The target was a DUF4276 family protein from Longimicrobium sp.

Target sequence: MSDVWIYVEGGGGKDSKDHLRQAFGQFLSGPRVAAREQRIRWRIVLCGSREQTYRMFQHRLQTQPDPGPVFLLVDADRPVSGTPREHLSGGETRWDLSFAGDRQCHLMVQVMESWFLADQAALVAFYGREFAAAQLSNRANVEEIPKQQVYESLDRATRNTRKGKYDKADHAPQILKNLDPERVRARAPHCNRLFEDLLKAIA

Starting minibinder sequence: DEEDEEEEIENKLDDLFPELLQLIEKKGGKGHEAWKMFDELEEAAADGENLKEIARLAKEVAEYLKEELEEEEED

This is the structural model for those sequences.
């Protein structure tokens, strides 16, 4: 049985990794169901840091004969103007990605939380009526919202809710699990790219 | 259910391997003796047989590396 491997930045500890793996699996349920229909095992690996994610991705591709479809997914951490592979090979990251194809490298632009801003309904459902939607940064393309502004607007929109201000460890998995993928894909081009490339590799 | 149990073990291994790699990198990366063991364990886990034993061994290597790091900090 073949596998699809997705190496993802995130997860500070075991419980966080379990919750994030479930959340990414739910968010990516379209590709995940497609993989199941093709009898392809679906493997999401939460690697922790950016560097560990890169090392696991590199290790899989360089040591496994015929590894099957393997994907890298990390935060962009800044605006993206070229391909994800070019983005990660430049700037402060400066990774050598010569061992990988362009369609294997993917970014959450500018951070994972940018996807949350694309689905205000999911945020309202999680935080309730006290969620201050007017405080969120709002752009048709959420990837244009700077990383710092994403976090600052989430903090402002959530801090008076009964759940308290946005907390990545406690809130992000539940929010991600319940995002509408179609809303996010429509407002985050690199998220749409991820879905397209996963489906193409599984088909 | 046997398929559910195997999936849980696979998830545990998938979570453990990044931790192992991190520990090995703290000990010197590719030059450390555990690098070859990591490569062998990951390959064996991908084969899908003896997952319980592979998970036990991977966990033991991680604990060994953690103890080795603590001893070096004391010296």
């Amino acid at each position: 049985m073949s596998d699809v491997w997705i190496y993802v930045e995130g997860g500070g500890g075991k419980d966080s990794k379990d919750h994030l793996r479930q959340a990414f699996g739910q968010f990516l349920s379209g590709p995940r169901v497609a993989a199941r229909e093709q009898r392809i095992r679906w493997r999401i690996v939460l690697c922790g840091s950016r560097e560990q994610t890169y090392r696991m991705f590199q290790h899989r591709l360089q040591t496994q004969p015929d590894p099957g479809p393997v994907f890298l997914l990390v935060d962009a951490d800044r605006p993206v103007s070229g391909t994800p592979r070019e983005h990660l090979s430049g700037g402060e990251t400066r990774w050598d990605l010569s061992f990988a194809g362009d369609r294997q490298c993917h970014l959450m632009v500018q951070v994972m939380e940018s996807w949350f801003l694309a689905d205000q309904a999911a945020l309202v459902a999680f935080y309730g009526r006290e969620f201050a939607a007017a405080q969120l940064s709002n752009r048709a393309n959420v990837e244009e919202i700077p990383k710092q502004q994403v976090y600052e607007s989430l903090d402002r929109a959530t801090r008076n809710t009964r759940k308290g201000k946005y907390d990545k460890a406690d809130h992000a998995p539940q929010i991600l699990k319940n995002l509408d993928p179609e809303r996010v894909r429509a407002r985050a081009p690199h998220c749409n790219r991820l879905f397209e490339d996963l489906l193409k590799a599984i088909a | 259910d046997e398929e559910d149990e195997e999936e849980e073990i696979e998830n545990k291994l998938d979570d453990l391997f990044p931790e192992l790699l991190q520990l090995i990198e703290k000990k010197g990366g590719k030059g450390h003796e555990a690098w070859k063991m990591f490569d062998e364990l990951e390959e064996a886990a991908a084969d899908g047989e003896n997952l319980k034993e592979i998970a036990r061994l991977a966990k033991e290597v991680a604990e060994y590396l953690k103890e080795e790091l603590e001893e070096e900090e004391e010296d």

All structures and binding effects described here came from computation, not experiment.

## Mutant 1: F38L

With F38L, the modelled complex seemed far more loosely bound. F38, on binder helix 2, had rested against target M56 and H59, and the mutant could not be placed reliably. Leucine probably fitted that surface less well than a flat aromatic ring.

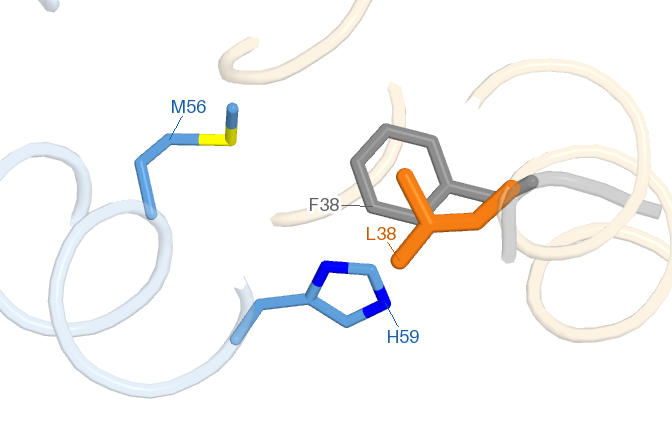
F38L overlaid on the parent pose near target M56 and H59, with the old side chain gray, the new one orange and target residues blue. The close-ups each come from a single predicted structure, whose polar contacts are dashed; the description keeps to bonds found in a majority of the models.

## Mutant 2: L21K/E43K

Carrying L21K/E43K, the binder formed a much weaker predicted interaction than the parent sequence. L21, on helix 1, had packed against target R55 and M56, while E43 only grazed target Q64. No dependable pose emerged. Putting a positive charge beside R55 was plausibly costly, though neither substitution was tested alone.

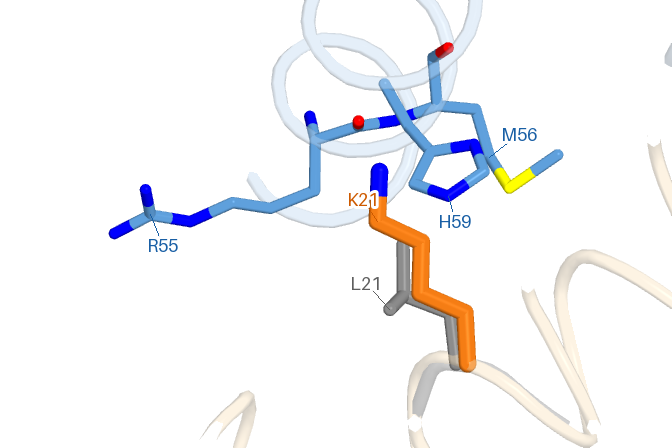
L21K overlaid on the parent pose near target R55, M56 and H59.

## Mutant 3: Q22I/E42Y

On this prediction, Q22I/E42Y weakened binding. Binder Q22 had leaned on target Q52, and E42 had made a hydrogen bond to target H59 and a salt bridge to R60. Tyrosine could not supply that charge, but with paired substitutions and an uncertain pose, the cause stayed open.

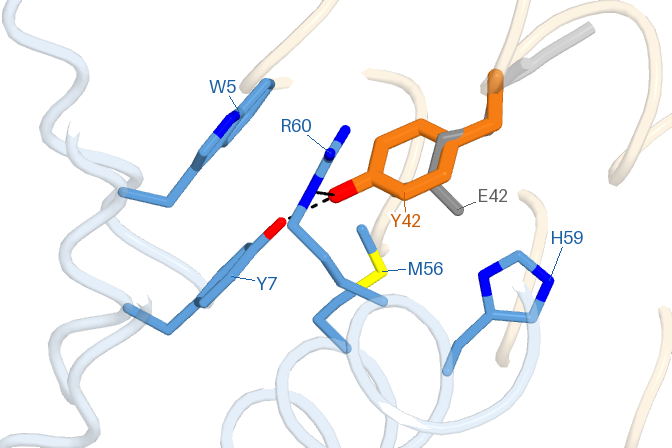
E42Y near target M56, H59 and R60.

## Mutant 4: E42R

Set against the parent sequence, E42R showed far inferior predicted binding. The acid that had paired with target R60 became a like charge, and no clear binding mode was found. Repulsion was a likely explanation.

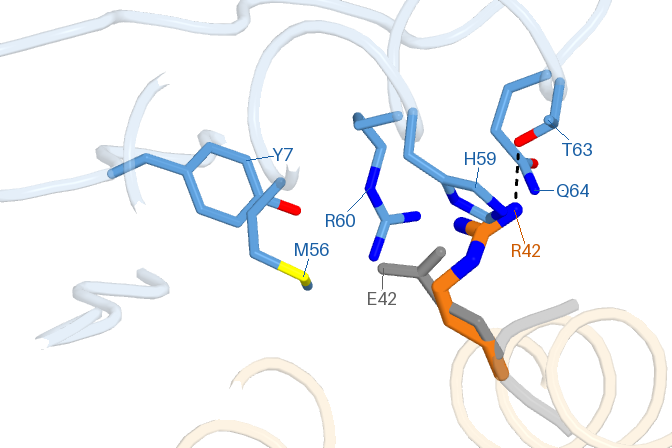
E42R near target H59, R60 and Q64.

## Mutant 5: E10D/F38L

With E10D/F38L, binding was expected to fall sharply. Binder E10 had formed a salt bridge with target R41 and lain against R43. The mutant lacked a reliable pose, but so had F38L alone, so little could be learned about the shorter acid.

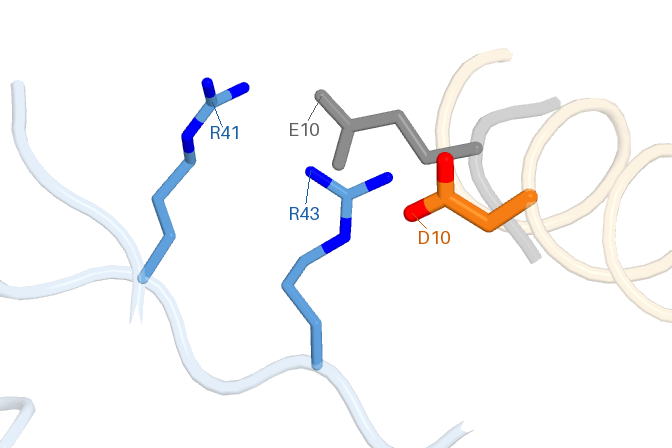
E10D overlaid on the parent pose near target R41 and R43.

## Mutant 6: D15N/E43S

With D15N/E43S, the modelled complex seemed more tightly bound. Binder N15 kept the contacts with target K17 and traded a salt bridge to R21 for hydrogen bonds to target D18 and R21. A neutral amide may have suited these mixed charges better. Binder S43 also hydrogen-bonded to target Q64, so either substitution could have helped. This mutant became the parent sequence.

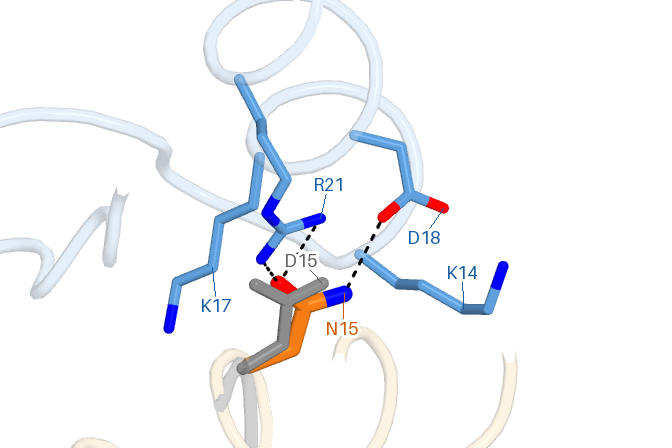
D15N near target K17, D18 and R21.

## Mutant 7: F17Q/F38W

Carrying F17Q/F38W, the binder made a far weaker computed interaction. F17 had brushed target M56, and F38 had covered M56 and H59. The mutant had no convincing placement. Tryptophan may have been too bulky, or glutamine may have disturbed the binder's own hydrophobic packing.

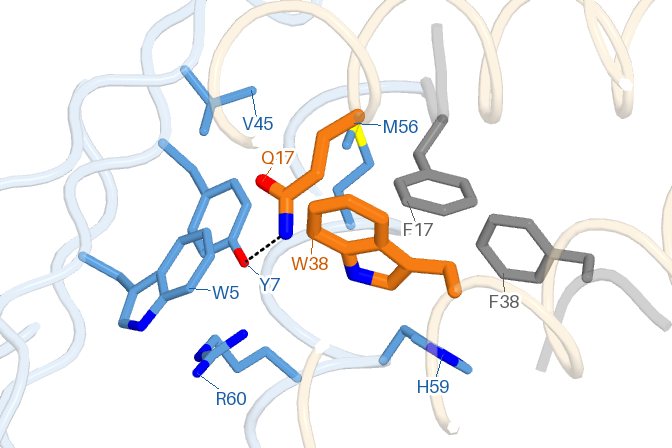
F17Q/F38W near target V45, M56 and H59.

## Mutant 8: Q22G

Q22G was predicted to strengthen binding. Packing against target Q52 dwindled to a light touch, and contacts from binder E10, E25 and S43 to target R43, R55 and Q64, respectively, were lost. The contacts did not explain the gain. Q22G joined the parent sequence.

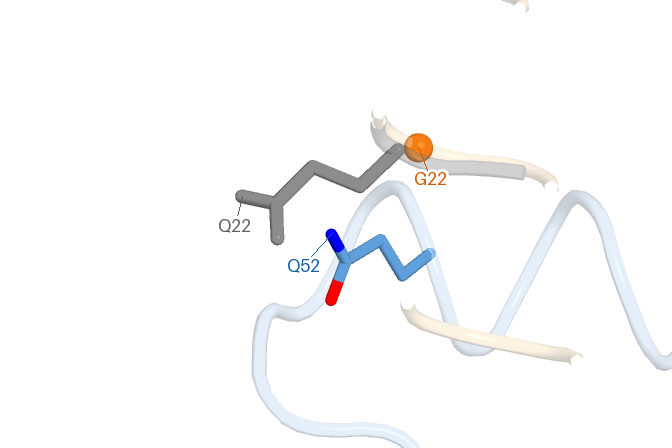
Q22G beside target Q52.

## Mutant 9: W35M/E42A

Compared with the parent sequence, W35M/E42A was inferior in predicted binding. Binder position 35 lost its faint contact with target H59, and A42 gave up the salt bridge to target R60. That loss may have mattered most, despite a new bridge from binder E25 to target R55.

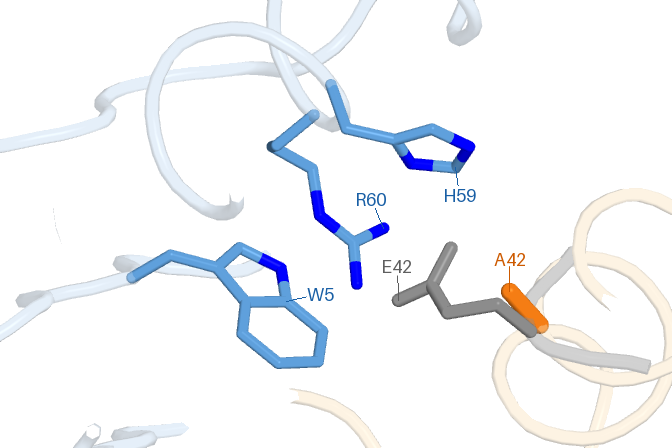
E42A near target W5, H59 and R60.

## Mutant 10: N11Y/D14V

Once N11Y/D14V was introduced, expected binding dropped steeply. Binder Y11 kept contact with target R21 and reached W42 and R43. V14 met target W5, abandoning aspartate's salt bridge to R43 and packing against V45, while binder N15 lost its hydrogen bonds to target D18 and R21. New salt bridges elsewhere apparently could not compensate.

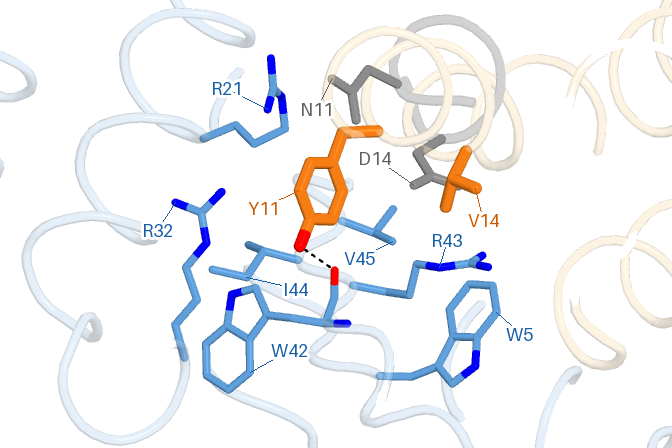
N11Y/D14V near target W5, R21, W42 and R43.

## Mutant 11: N15G/P18M

With N15G/P18M, the predicted complex seemed much looser. Binder N15 had engaged target K17, D18 and R21, and P18 had nestled against target V45, C47 and M56. No trustworthy pose remained. Losing the amide, crowding proline's compact site, or both could have been responsible.

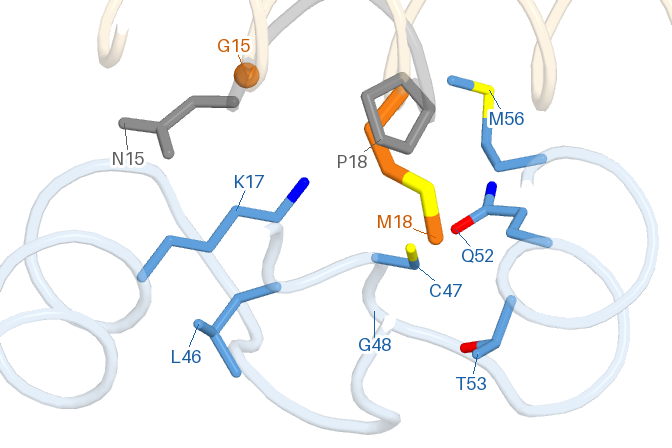
N15G/P18M overlaid on the parent pose near target K17, C47 and M56.

## Mutant 12: L21F

Carrying L21F, the binder roughly matched the parent sequence in predicted binding. The ring kept target R55 and M56 and reached Q52 and H59. Losses elsewhere, including binder P18's contact with target C47, perhaps offset the gains. The parent sequence kept leucine.

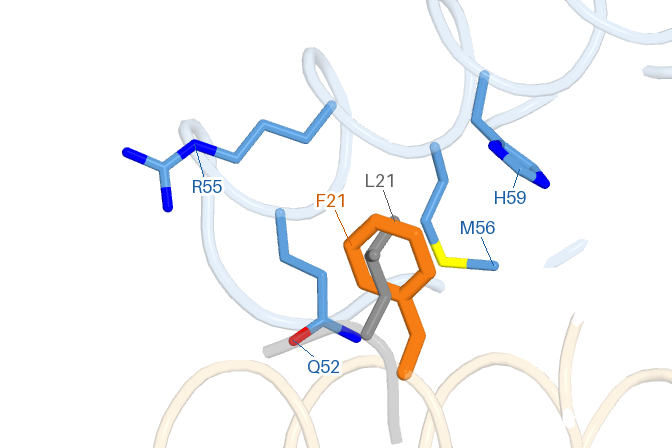
L21F near target Q52, R55, M56 and H59.

## Mutant 13: D14Y

By this prediction, D14Y made binding weaker. Tyrosine lay against target W5 and R43 without the former salt bridge. The binder shifted, pairing its E3 and D4 with target R36 but separating its E10 from target R41. As with mutant 10, this suggested that D14 served as a charged anchor.

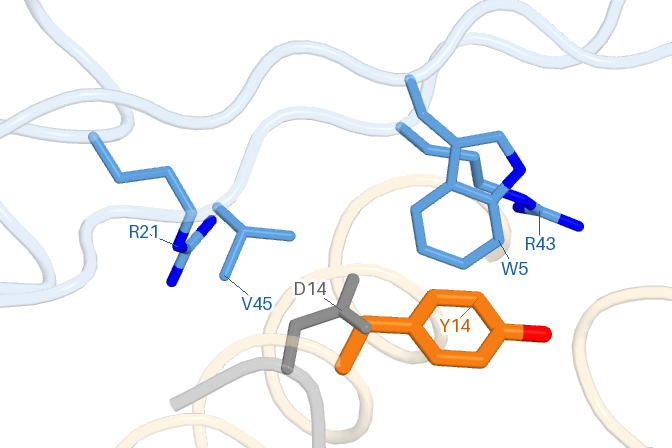
D14Y near target W5, R43 and V45.

## Mutant 14: E25D/D39A

Against the parent sequence, E25D/D39A showed greatly inferior computed binding. Binder D25 turned a marginal contact with target R55 into a salt bridge, while A39 lost the hydrogen bond to target H59. That bond seemed the likelier cause, although D39A was not isolated.

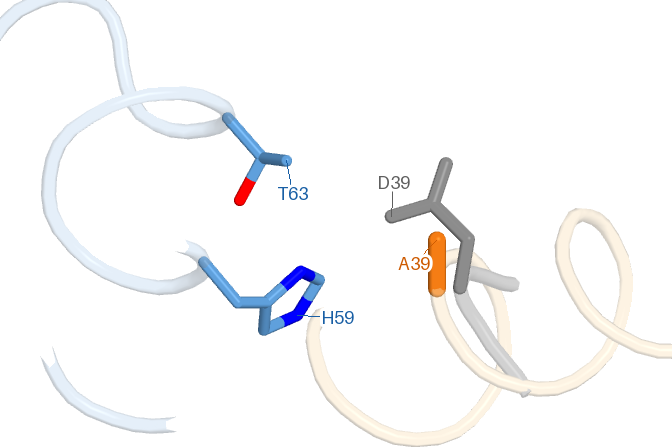
D39A near target H59 and T63.

## Mutant 15: E42A/A45D

With E42A/A45D in place, binding was expected to increase. The salt bridge to target R60 was again lost, but binder position 45, previously without a stable contact, gained salt bridges to target R41 and R43 and a backbone hydrogen bond to R41. Given mutant 9, the new acid probably drove the gain. Both substitutions entered the parent sequence.

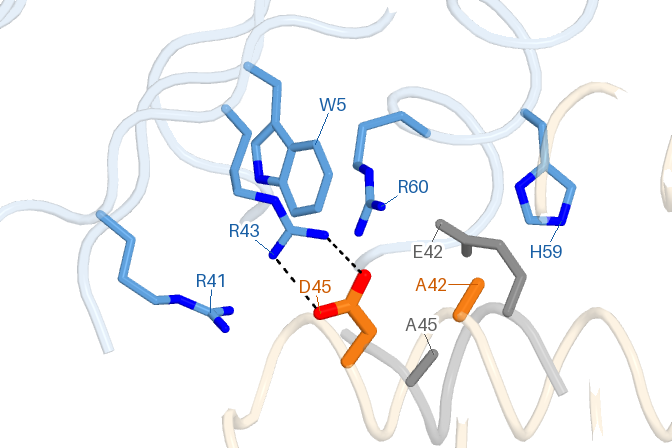
E42A/A45D near target R41, R43 and R60.

## Mutant 16: L21F/W35M

With L21F/W35M, the computed complex seemed tighter. Binder F21 again added target Q52 and H59 to leucine's contacts, and M35 replaced tryptophan against H59. L21F alone had been about neutral, so the benefit may have depended on M35 or on the intervening substitutions. Both were carried forward.

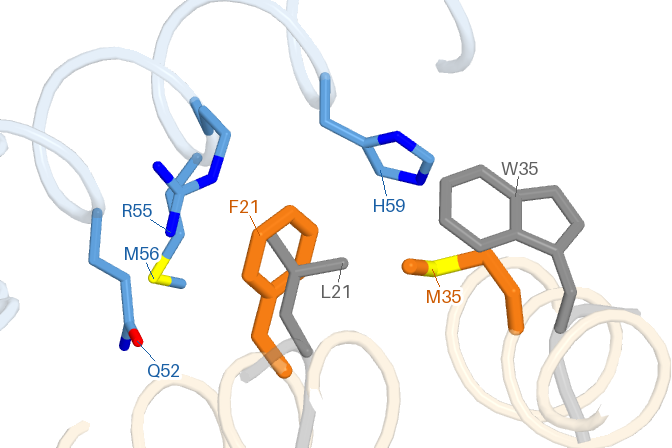
L21F/W35M near target Q52, R55, M56 and H59.

## Mutant 17: A46K

Carrying A46K, the binder had a far weaker predicted interaction than the parent sequence. A46 had made a backbone hydrogen bond to target R41, and the mutant's position was unresolved. A long, positive side chain there probably brought crowding or repulsion.

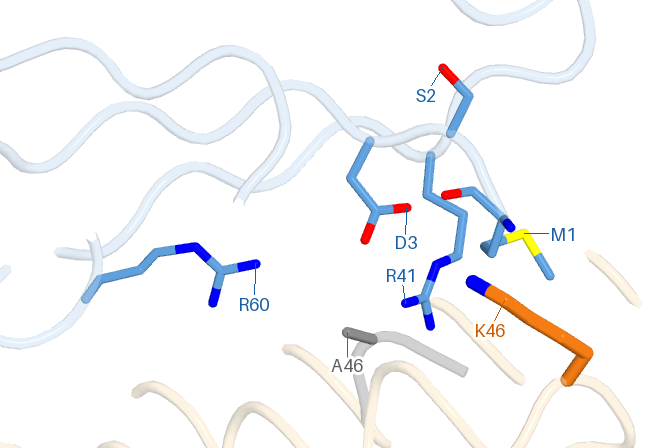
A46K overlaid on the parent pose near target D3, R41 and R60.

## The resulting design and its lessons

Mutant 16 was best overall. It carried D15N/L21F/Q22G/W35M/E42A/E43S/A45D and was predicted to bind far better than the starting design.

Final sequence: DEEDEEEEIENKLDNLFPELFGLIEKKGGKGHEAMKMFDELASADADGENLKEIARLAKEVAEYLKEELEEEEED

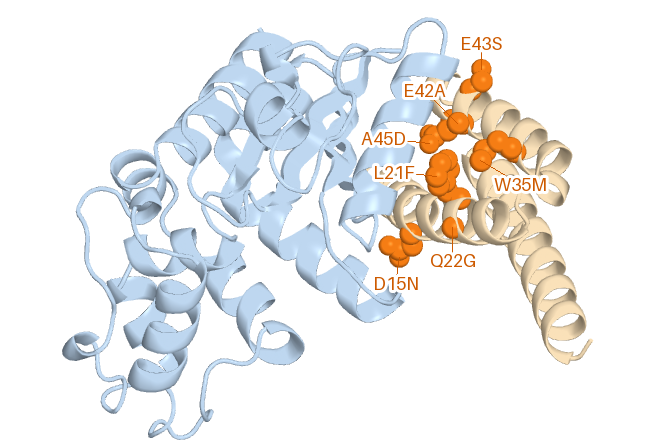
The final complex, with the target pale blue, the binder pale orange and side chains that differ from the start as orange spheres.

The predictions favored acids at binder positions 10, 14 and 45, facing target R41 and R43, and a neutral amide at 15 among target K17, D18 and R21. Around target M56 and H59, they favored nonpolar binder residues: proline at 18, leucine or phenylalanine at 21 and phenylalanine at 38, with methionine accepted at 35. Binder D39 added a hydrogen bond to target H59, and binder E25 a salt bridge to target R55. Small residues sufficed at binder positions 22 and 43, and at 42 when D45 was present. Many of these preferences were inferred from paired substitutions.

The predictions argued against positive charges at binder positions 21, 42 and 46, all near target arginines, and against resizing F38 or removing the acids at 14 and 39. Overall, they favored a closely fitted nonpolar patch flanked by well-placed acids.